User: The target is an integrase arm-type DNA-binding domain-containing protein from Rhodobacterales, and the binder is a nanobody. Residues are counted sequentially along each chain.

Target sequence: MPSLRLTRKSVDALPLTTAGQEFYRDDILRGFGVRVGTRSKVFFAEGQVDRQTKRVSIGRADVIAVDVARKRALGLLSAMAAGRDPSADRRALRS
Starting nanobody: EVQLVESGGGVVQPGGSLRLSCVASRITFDKYLLAWYRQTPGNQRDWLATILGEDLQDYADSVKGRFTVSRDNAKNTVYLQMNSLRPEDTALYYCRDLYYKYWGQGTLVTVSS

Predicted structure:
Amino acid sequence: MPSLRLTRKSVDALPLTTAGQEFYRDDILRGFGVRVGTRSKVFFAEGQVDRQTKRVSIGRADVIAVDVARKRALGLLSAMAAGRDPSADRRALRS
Amino acid sequence: EVQLVESGGGVVQPGGSLRLSCVASRITFDKYLLAWYRQTPGNQRDWLATILGEDLQDYADSVKGRFTVSRDNAKNTVYLQMNSLRPEDTALYYCRDLYYKYWGQGTLVTVSS
Repeated sequence: MPSLRLTRKSVDALPLTTAGQEFYRDDILRGFGVRVGTRSKVFFAEGQVDRQTKRVSIGRADVIAVDVARKRALGLLSAMAAGRDPSADRRALRS
Repeated sequence: EVQLVESGGGVVQPGGSLRLSCVASRITFDKYLLAWYRQTPGNQRDWLATILGEDLQDYADSVKGRFTVSRDNAKNTVYLQMNSLRPEDTALYYCRDLYYKYWGQGTLVTVSS
């Protein structure tokens, strides 16, 4: 999978796909990336929880700034490294 | 391979301060993604703070405003400055590269009068 420094400029320059999805990984924060489809780009964090790979969507690139998304990914990845499942914690905090 | 060594633990009074160190042994470590955790007996390790480079850092709510993570590239060291310490901060403290799955032995912090 391609790796690049994710910035507003670099993410904006990523071409939308004609079909399916392409994944681009941040070269600053491993596990942070962007999923690019035909109509949208969505930031994600991907880490291990109890030896299971978990990929958590953070937000659309047209809604959340890259720097904010990277900071959220940092927290998600840090919690996953200690064995916490952020999808469970985040659902509990939503209202 | 990255070797990380925690140090700086000790006994301190409530309200006191302590600085922990995490020394990295790899010279090619140019994007330090180091995180601090702590563990009390019978509990999971809790994430405290993470730093990547000079600009990106985040903290758990339980320590925000009291703990500060920082780095010194010349010494390949990441620090955890702990201020306004409380008895509940008593724990074994670990640093870890987020991508390296092994835990070190940690450094013990005891906050007690």

Structures and effects on binding alike are computed, not measured: each verdict rests on how a structure prediction model scored the interface. The first design carries three CDR3 substitutions, R96F, L98Q and Y99E. What do they do?

Advisor: The model can't place the starting nanobody reliably on the target, so what R96, L98 and Y99 touched can't be stated. With all three changed, predicted binding is weaker, and the start remains the working design. The new placement is just as uncertain. One plausible cost is L98Q, which swaps a greasy side chain for a polar one, but the three changes aren't separated.

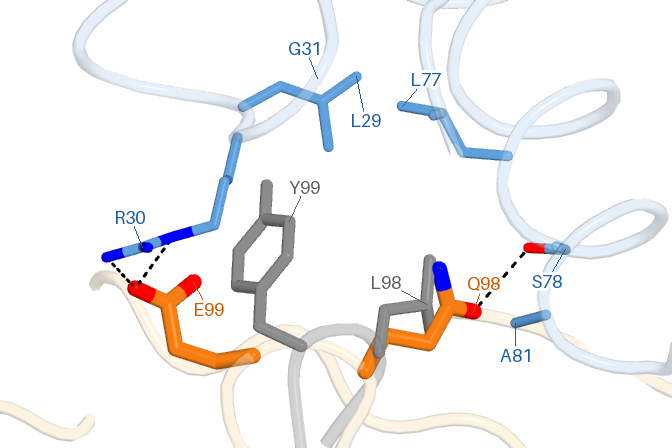
Close-up of L98Q and Y99E, with old side chains in gray, new ones in orange and target residues L29, R30, G31, L77, S78 and A81 in blue. Only one of the repeated predictions is pictured each time, with dashes for its possible hydrogen bonds; the text follows the consensus of the predictions, so the two can differ.

User: Next is a single CDR3 substitution in the working design, K101G. How does it fare?

Advisor: K101 has no dependable contact to lose, because the placement is still unsettled. K101G underperforms in silico, and the working design stays as it was. Glycine removes a long, positively charged side chain, but without a trustworthy interface the contacts don't explain the drop.

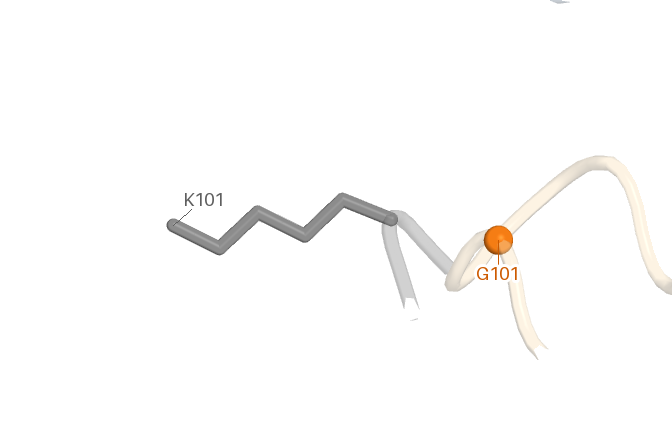
Close-up of K101G, with no target residue close enough to be drawn.

User: What about four together: A35G in CDR1, L52V and L56T in CDR2, and L98V in CDR3?

Advisor: Again, none of the four original residues has a contact that can be trusted. Predicted affinity decreases, and the design is set aside. The new interface is no clearer. All four side chains get smaller, so lost hydrophobic bulk may contribute, though nothing here shows which position matters.

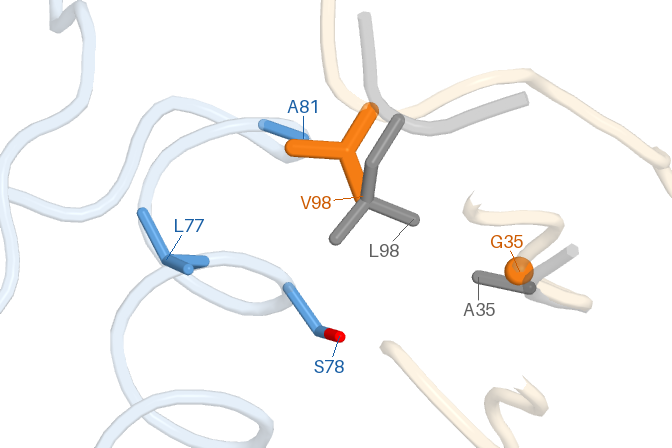
Close-up of L98V and A35G, with target residues L77, S78 and A81.

User: The next design pairs K31H in CDR1 with Y99A in CDR3. Does either side chain have a known role?

Advisor: Not yet, as the working design still lacks a reliable placement. The pair weakens predicted binding, so it isn't kept. The model remains unsure where the nanobody sits, and the contacts offer no explanation.

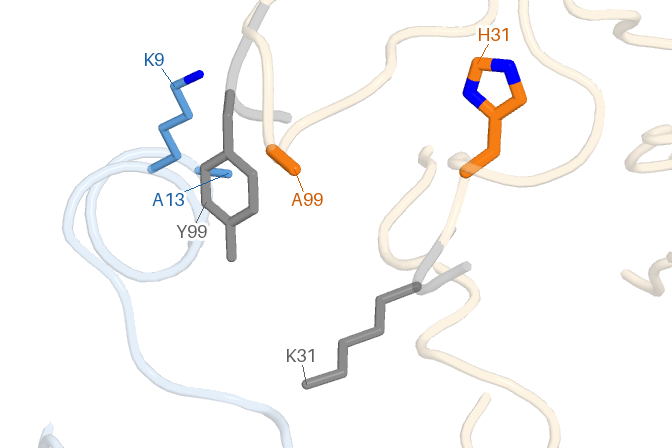
Close-up of Y99A and K31H, with the old binder laid onto the new pose and target residues K9 and A13 shown.

User: Now T28D in CDR1, Q57T in CDR2 and Y100S in CDR3, all on the starting sequence. What happens?

Advisor: The old residues' contacts are unknown for the same reason. This design outperforms the start in silico and becomes the working design. T57 now sits lightly against the target's K71 and L74, while D28 and S100 make no lasting contact. The smaller T57 may suit that spot better than glutamine, but the three substitutions arrive together and none can be credited alone.

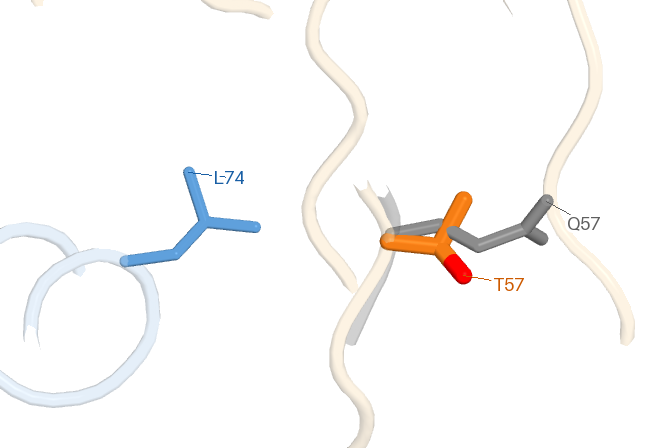
Close-up of Q57T, with target residue L74.

User: Building on that, the next design has L56I and D58Y in CDR2 and L98F in CDR3. What were those residues doing?

Advisor: L56 lies against the target's R70 and L74, D58 against K71 and L74, and L98 against S78 and A81. With all three replaced, predicted binding is far weaker, and the working design is unchanged. The model no longer gives a dependable placement, so no new contacts can be read. D58Y removes a negative charge beside the positively charged K71, which is one possible cost among three changes.

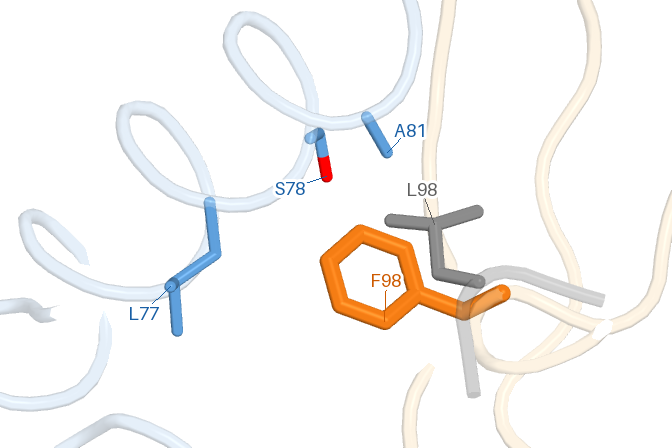
Close-up of L98F, with target residues L77, S78 and A81.

User: Then Y32S in CDR1 with L52S in CDR2. Isn't L52 a contact residue?

Advisor: Yes, L52 packs against the target's I28 and L29, whereas Y32 has no steady contact. Even so, the pair strengthens predicted binding and is carried forward. S52 only grazes L29, and S32 still touches nothing consistently. Elsewhere, the binder's E54 gains a salt bridge with R5 and packs against I28, while L33 leaves L74 and Y37 loses its contacts with S78 and A82. The new salt bridge may offset those losses, but the two substitutions aren't separated.

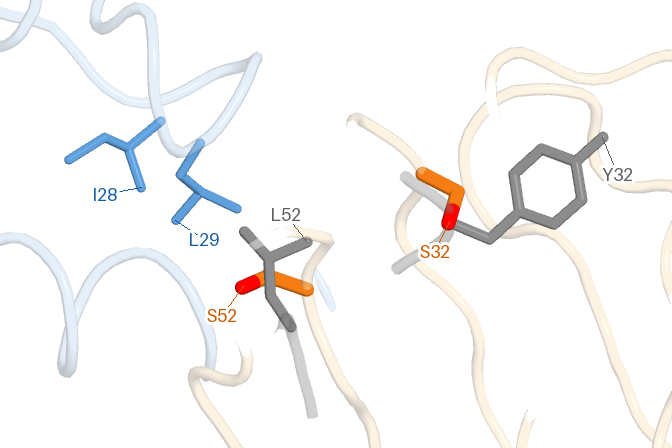
Close-up of L52S and Y32S, with target residues I28 and L29.

User: Next door in CDR2, G53S is tried alone. What does it change?

Advisor: G53 makes no steady contact with the target. Adding the serine side chain makes predicted binding far weaker, so glycine stays. S53 does lightly touch I28, so the design gains a contact and still scores much lower. The contacts don't account for that.

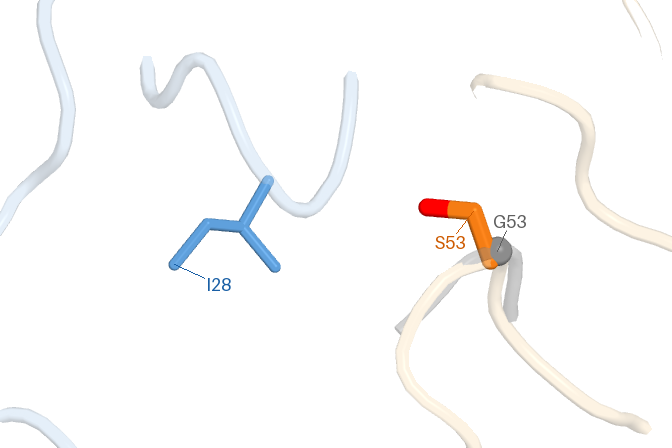
Close-up of G53S, with target residue I28.

User: What do K31N in CDR1 and Y99E in CDR3 do together?

Advisor: K31 lightly touches D27. Y99 packs on R30, and its side chain hydrogen-bonds to that residue's backbone. Predicted affinity drops sharply with both changed, and the working design stands. The placement becomes unreliable, so any new contacts are unknown. K31N gives up a positive charge near the negatively charged D27, a likely cost, though Y99E could be equally responsible.

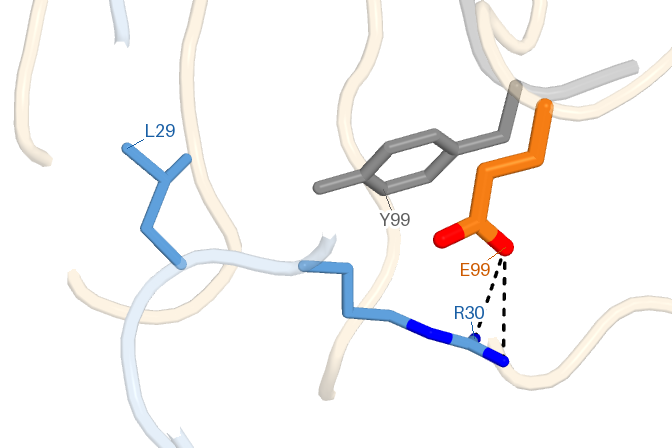
Close-up of Y99E, with target residues L29 and R30.

User: The next design combines L56V and D58E in CDR2 with Y99V in CDR3. What is at stake?

Advisor: L56 packs against R70, K71 and L74, D58 against L74, and Y99 holds R30 by packing and a hydrogen bond to its backbone. The triple substitution underperforms by a wide margin in silico and is dropped. Once more the model loses a confident placement. Valine can't make the hydrogen bond that Y99's side chain made, which may contribute, but the two CDR2 changes are tangled up with it.

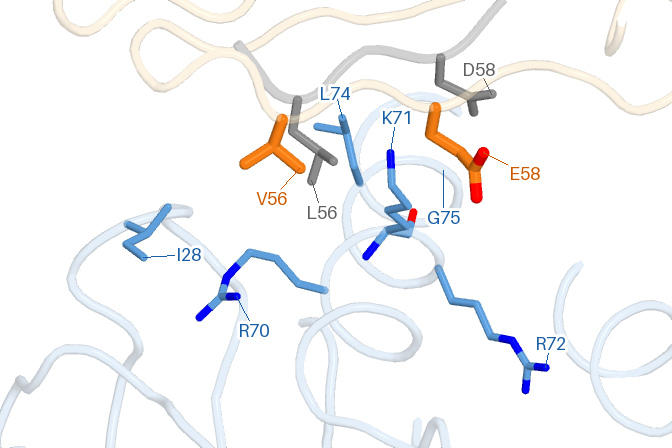
Close-up of L56V and D58E, with target residues I28, R70, K71, R72, L74 and G75.

User: What if Y99 alone changes, to aspartate?

Advisor: Y99D gives up that hydrogen bond to the backbone of R30 and the aromatic ring packed on it. Predicted binding is stronger, and D99 joins the working design. D99 still packs on R30 and now forms a salt bridge with it, so matching a negative charge to a positive one is the likely reason. Around it, Y37 hydrogen-bonds to the backbone of A81, W47 packs on A82 and D58 hydrogen-bonds to S78, while R96 loses its bond to the A81 backbone.

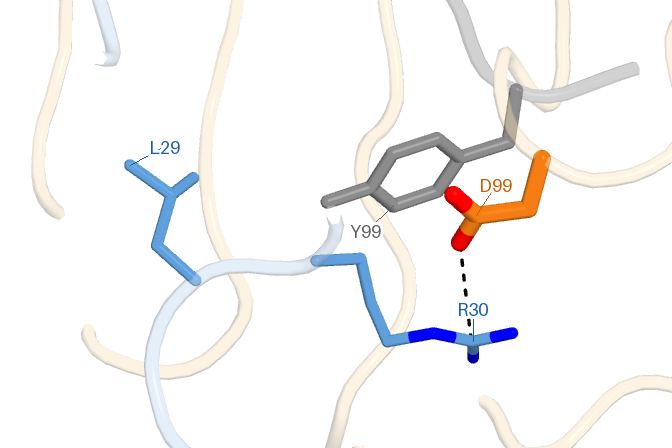
Close-up of Y99D, with target residues L29 and R30.

User: Another single substitution follows, L33Y in CDR1. What did L33 touch?

Advisor: L33 packs against two hydrophobic target residues, L29 and L77. With tyrosine there, predicted affinity falls steeply, and L33 is retained. The model can't settle on a placement for this design. Tyrosine is larger and carries a polar hydroxyl, so it probably doesn't suit the space leucine fills.

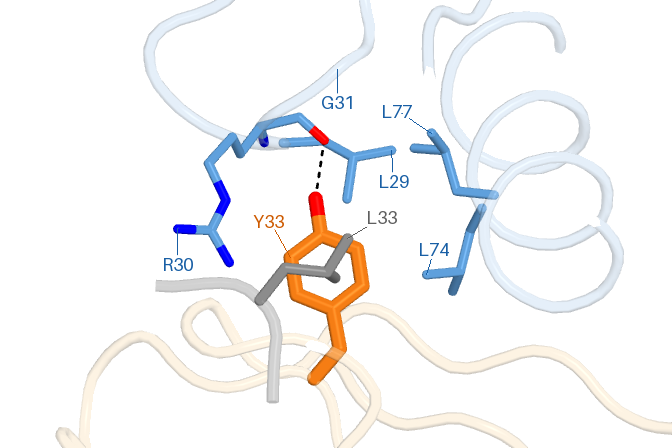
Close-up of L33Y, with target residues L29, R30, G31, L74 and L77.

User: Now four at once: L34M in CDR1, S52L and G53S in CDR2, and K101G in CDR3. Two of those have been seen alone, and S52L reverses an earlier change. How does the set do?

Advisor: S52 lightly touches I28 and L29, G53 lightly touches I28, and L34 and K101 make no steady contact. Together the four outperform the working design in silico and replace it. L52 packs on I28 and L29 again, and K31 gains a salt bridge with D27. In exchange, E54 loses R5 and I28, D58 no longer packs on L74, and R26 sits near R30, a pairing of like charges. Restored hydrophobic packing at L52 is a reasonable explanation, but no single change is isolated. G53S and K101G each scored lower alone in earlier backgrounds, so their effects may depend on context.

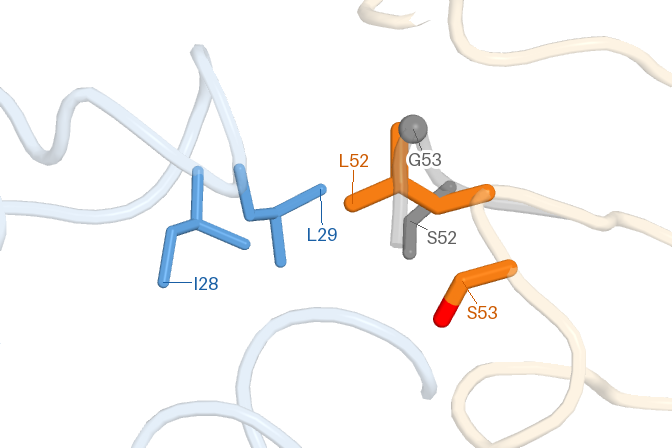
Close-up of S52L and G53S, with target residues I28 and L29.

User: From there, L52Y in CDR2 is combined with L98R and D99S in CDR3. What do the old residues contribute?

Advisor: L52 packs on I28 and L29, L98 packs on A81, and D99 lightly touches R30. Replacing all three makes predicted binding far weaker, and the working design holds. No reliable placement survives. L98R puts a charged side chain where a greasy one met a small hydrophobic residue, a probable penalty that can't be separated from the other two.

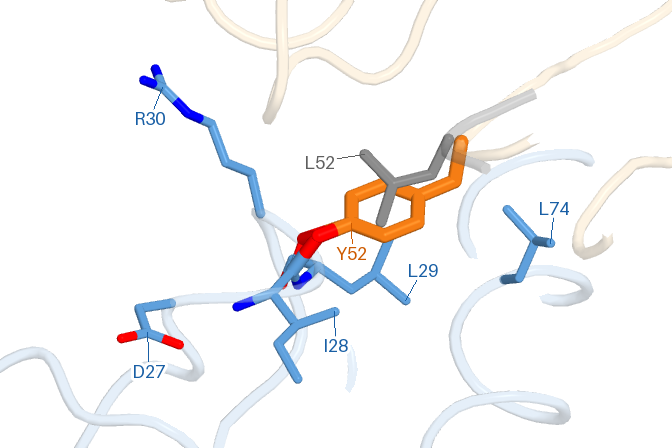
Close-up of L52Y, with target residues D27, I28, L29, R30 and L74.

User: The next design has R26L and L33V in CDR1, T57D in CDR2 and L98F in CDR3. Might losing R26 help, given its like charge near R30?

Advisor: R26 does sit near R30, L33 packs on L29 and L77, T57's backbone hydrogen-bonds to K71, and L98 packs on A81. The combination scores far lower for predicted binding, so all four are discarded. L26 makes no steady contact, V33 only brushes L29 and L74, and D57 sits lightly by K71 and L74 without the backbone bond. F98 reaches L77, S78 and A81, yet the K31 salt bridge with D27 disappears. The shorter V33 may fill its site less well; whether R26L helps by itself remains unknown.

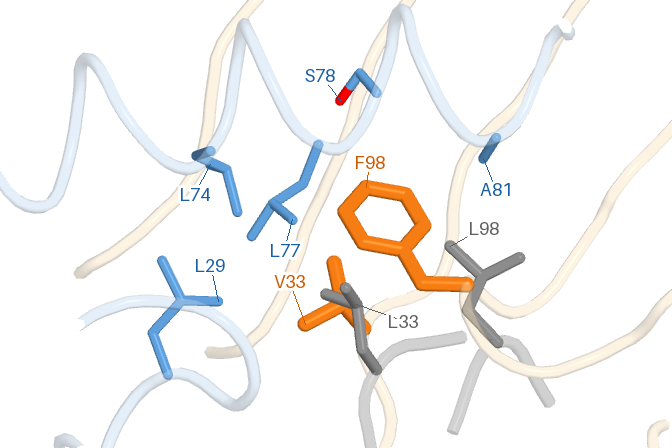
Close-up of L98F and L33V, with target residues L29, L74, L77, S78 and A81.

User: And L52V, D55Y and T57A in CDR2, with D99Q in CDR3?

Advisor: L52 packs on I28 and L29, D55 lightly touches K71, T57 bonds to K71 through its backbone, and D99 touches R30. This design underperforms heavily in silico, leaving the working design in place. Its placement is uncertain, so the new contacts are unreadable. D55Y and D99Q both remove negative charges near positive target residues, which may hurt, but the four changes can't be told apart.

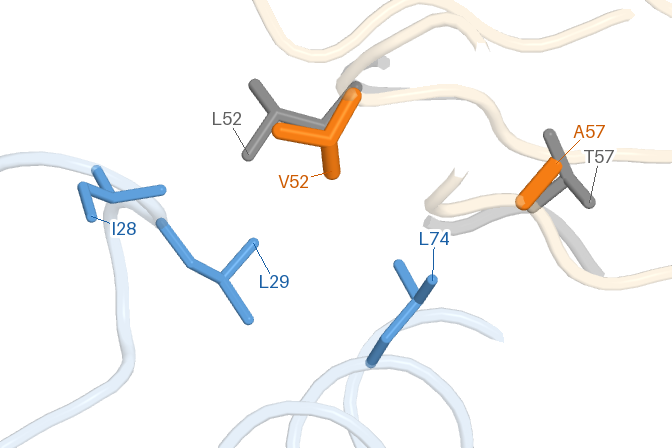
Close-up of L52V and T57A, with target residues I28, L29 and L74.

User: What about L33M in CDR1, T50S in CDR2 and D99R in CDR3?

Advisor: L33 packs on L29 and L77, T50 hydrogen-bonds to S78, and D99 lies lightly against R30. Predicted affinity decreases greatly, and none of the three is kept. The model again fails to place the binder with confidence. D99R sets a positive charge beside another positive charge, the most obvious liability, though the other two changes may matter too.

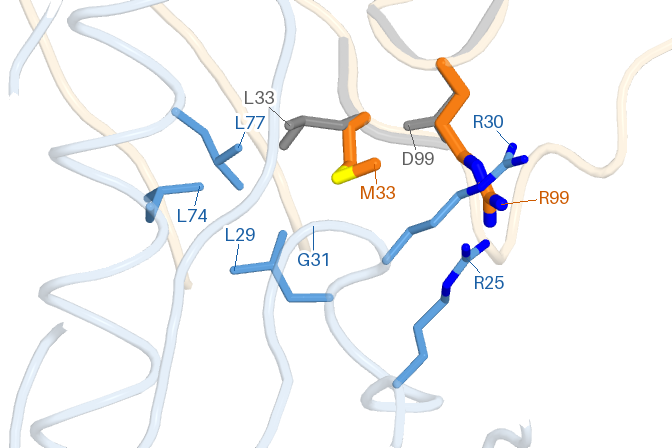
Close-up of L33M and D99R, with the variant laid onto the earlier design's pose and target residues R25, L29, R30, G31, L74 and L77 shown.

User: L98F has only appeared in combinations. What does it do alone?

Advisor: L98 packs on A81. Phenylalanine by itself makes predicted binding far weaker, so leucine remains. F98 actually touches more of the target, packing on L77, S78 and A81, and both Y37 and T50 pick up packing contacts. But L33 shifts from L77 to L74, and K31 loses its salt bridge with D27. The bulkier ring probably disturbs the contacts around it, so a larger local contact isn't automatically a better one.

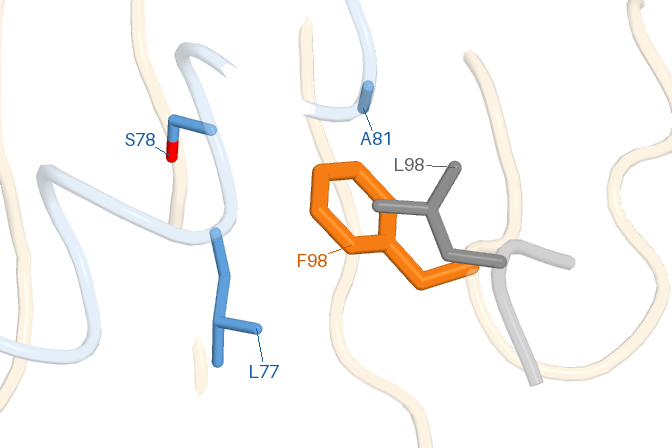
Close-up of L98F, with target residues L77, S78 and A81.

User: Then T50N in CDR2 with D99S in CDR3?

Advisor: T50 hydrogen-bonds to S78, and D99 lightly touches R30. The pair sharply weakens predicted binding, and the working design is unchanged. Its placement is no longer dependable. D99S removes the negative charge facing R30, a likely contributor, but T50N isn't tested separately.

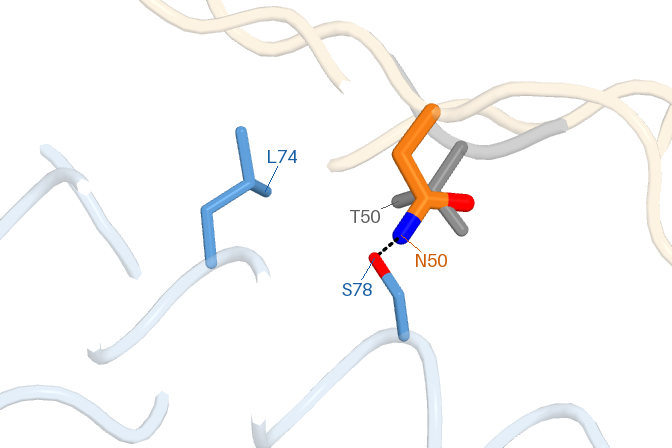
Close-up of T50N, with target residues L74 and S78.

User: Which design is best overall, and how does it differ from the start?

Advisor: The best is the one that brought in L34M, S52L, G53S and K101G together. Relative to the start it carries T28D, Y32S, L34M, G53S, Q57T, Y99D, Y100S and K101G, with L52 back to its original leucine. Its predicted binding is far stronger than the start's, and its modelled interface is confident.

Final nanobody: EVQLVESGGGVVQPGGSLRLSCVASRIDFDKSLMAWYRQTPGNQRDWLATILSEDLTDYADSVKGRFTVSRDNAKNTVYLQMNSLRPEDTALYYCRDLDSGYWGQGTLVTVSS

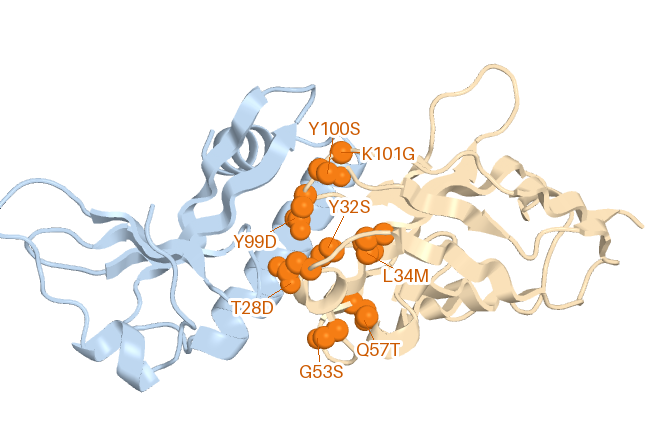
The whole final complex, with the target in pale blue, the binder in pale orange and the side chains that differ from the start as orange spheres.

User: So what does this target want from a binder?

Advisor: The predictions favor a greasy core with charges matched around it. L33 packs on L29 and L77, L52 on I28 and L29, L98 on A81, and L56 on R70 and K71. Leucine is the safest choice at 33 and 98, where L33Y and L98F each score far lower alone. At 56, every replacement scores lower, but always in company. Position 52 is less strict: serine appears in one improved design, and leucine returns in a later one.

Around that core, the target's R30 favors a negative charge at 99. Y99D is the clearest single gain, while glutamate there appears only in weaker combinations, so aspartate isn't simply interchangeable with any acid. K31 suits D27, and T50 and D58 suit S78, although their replacements were never tested alone. T57 bonds to K71 through its backbone, so its side chain can matter only indirectly to that bond. Y37 and W47 in the framework add contacts at S78, A81 and A82 and are worth preserving.

What to avoid is extra bulk at 33 or 98 and, more tentatively, positive charge at 99. G53S and K101G call for caution: each scores lower alone, yet both sit in the best design, so they are best judged in the background where they will be used.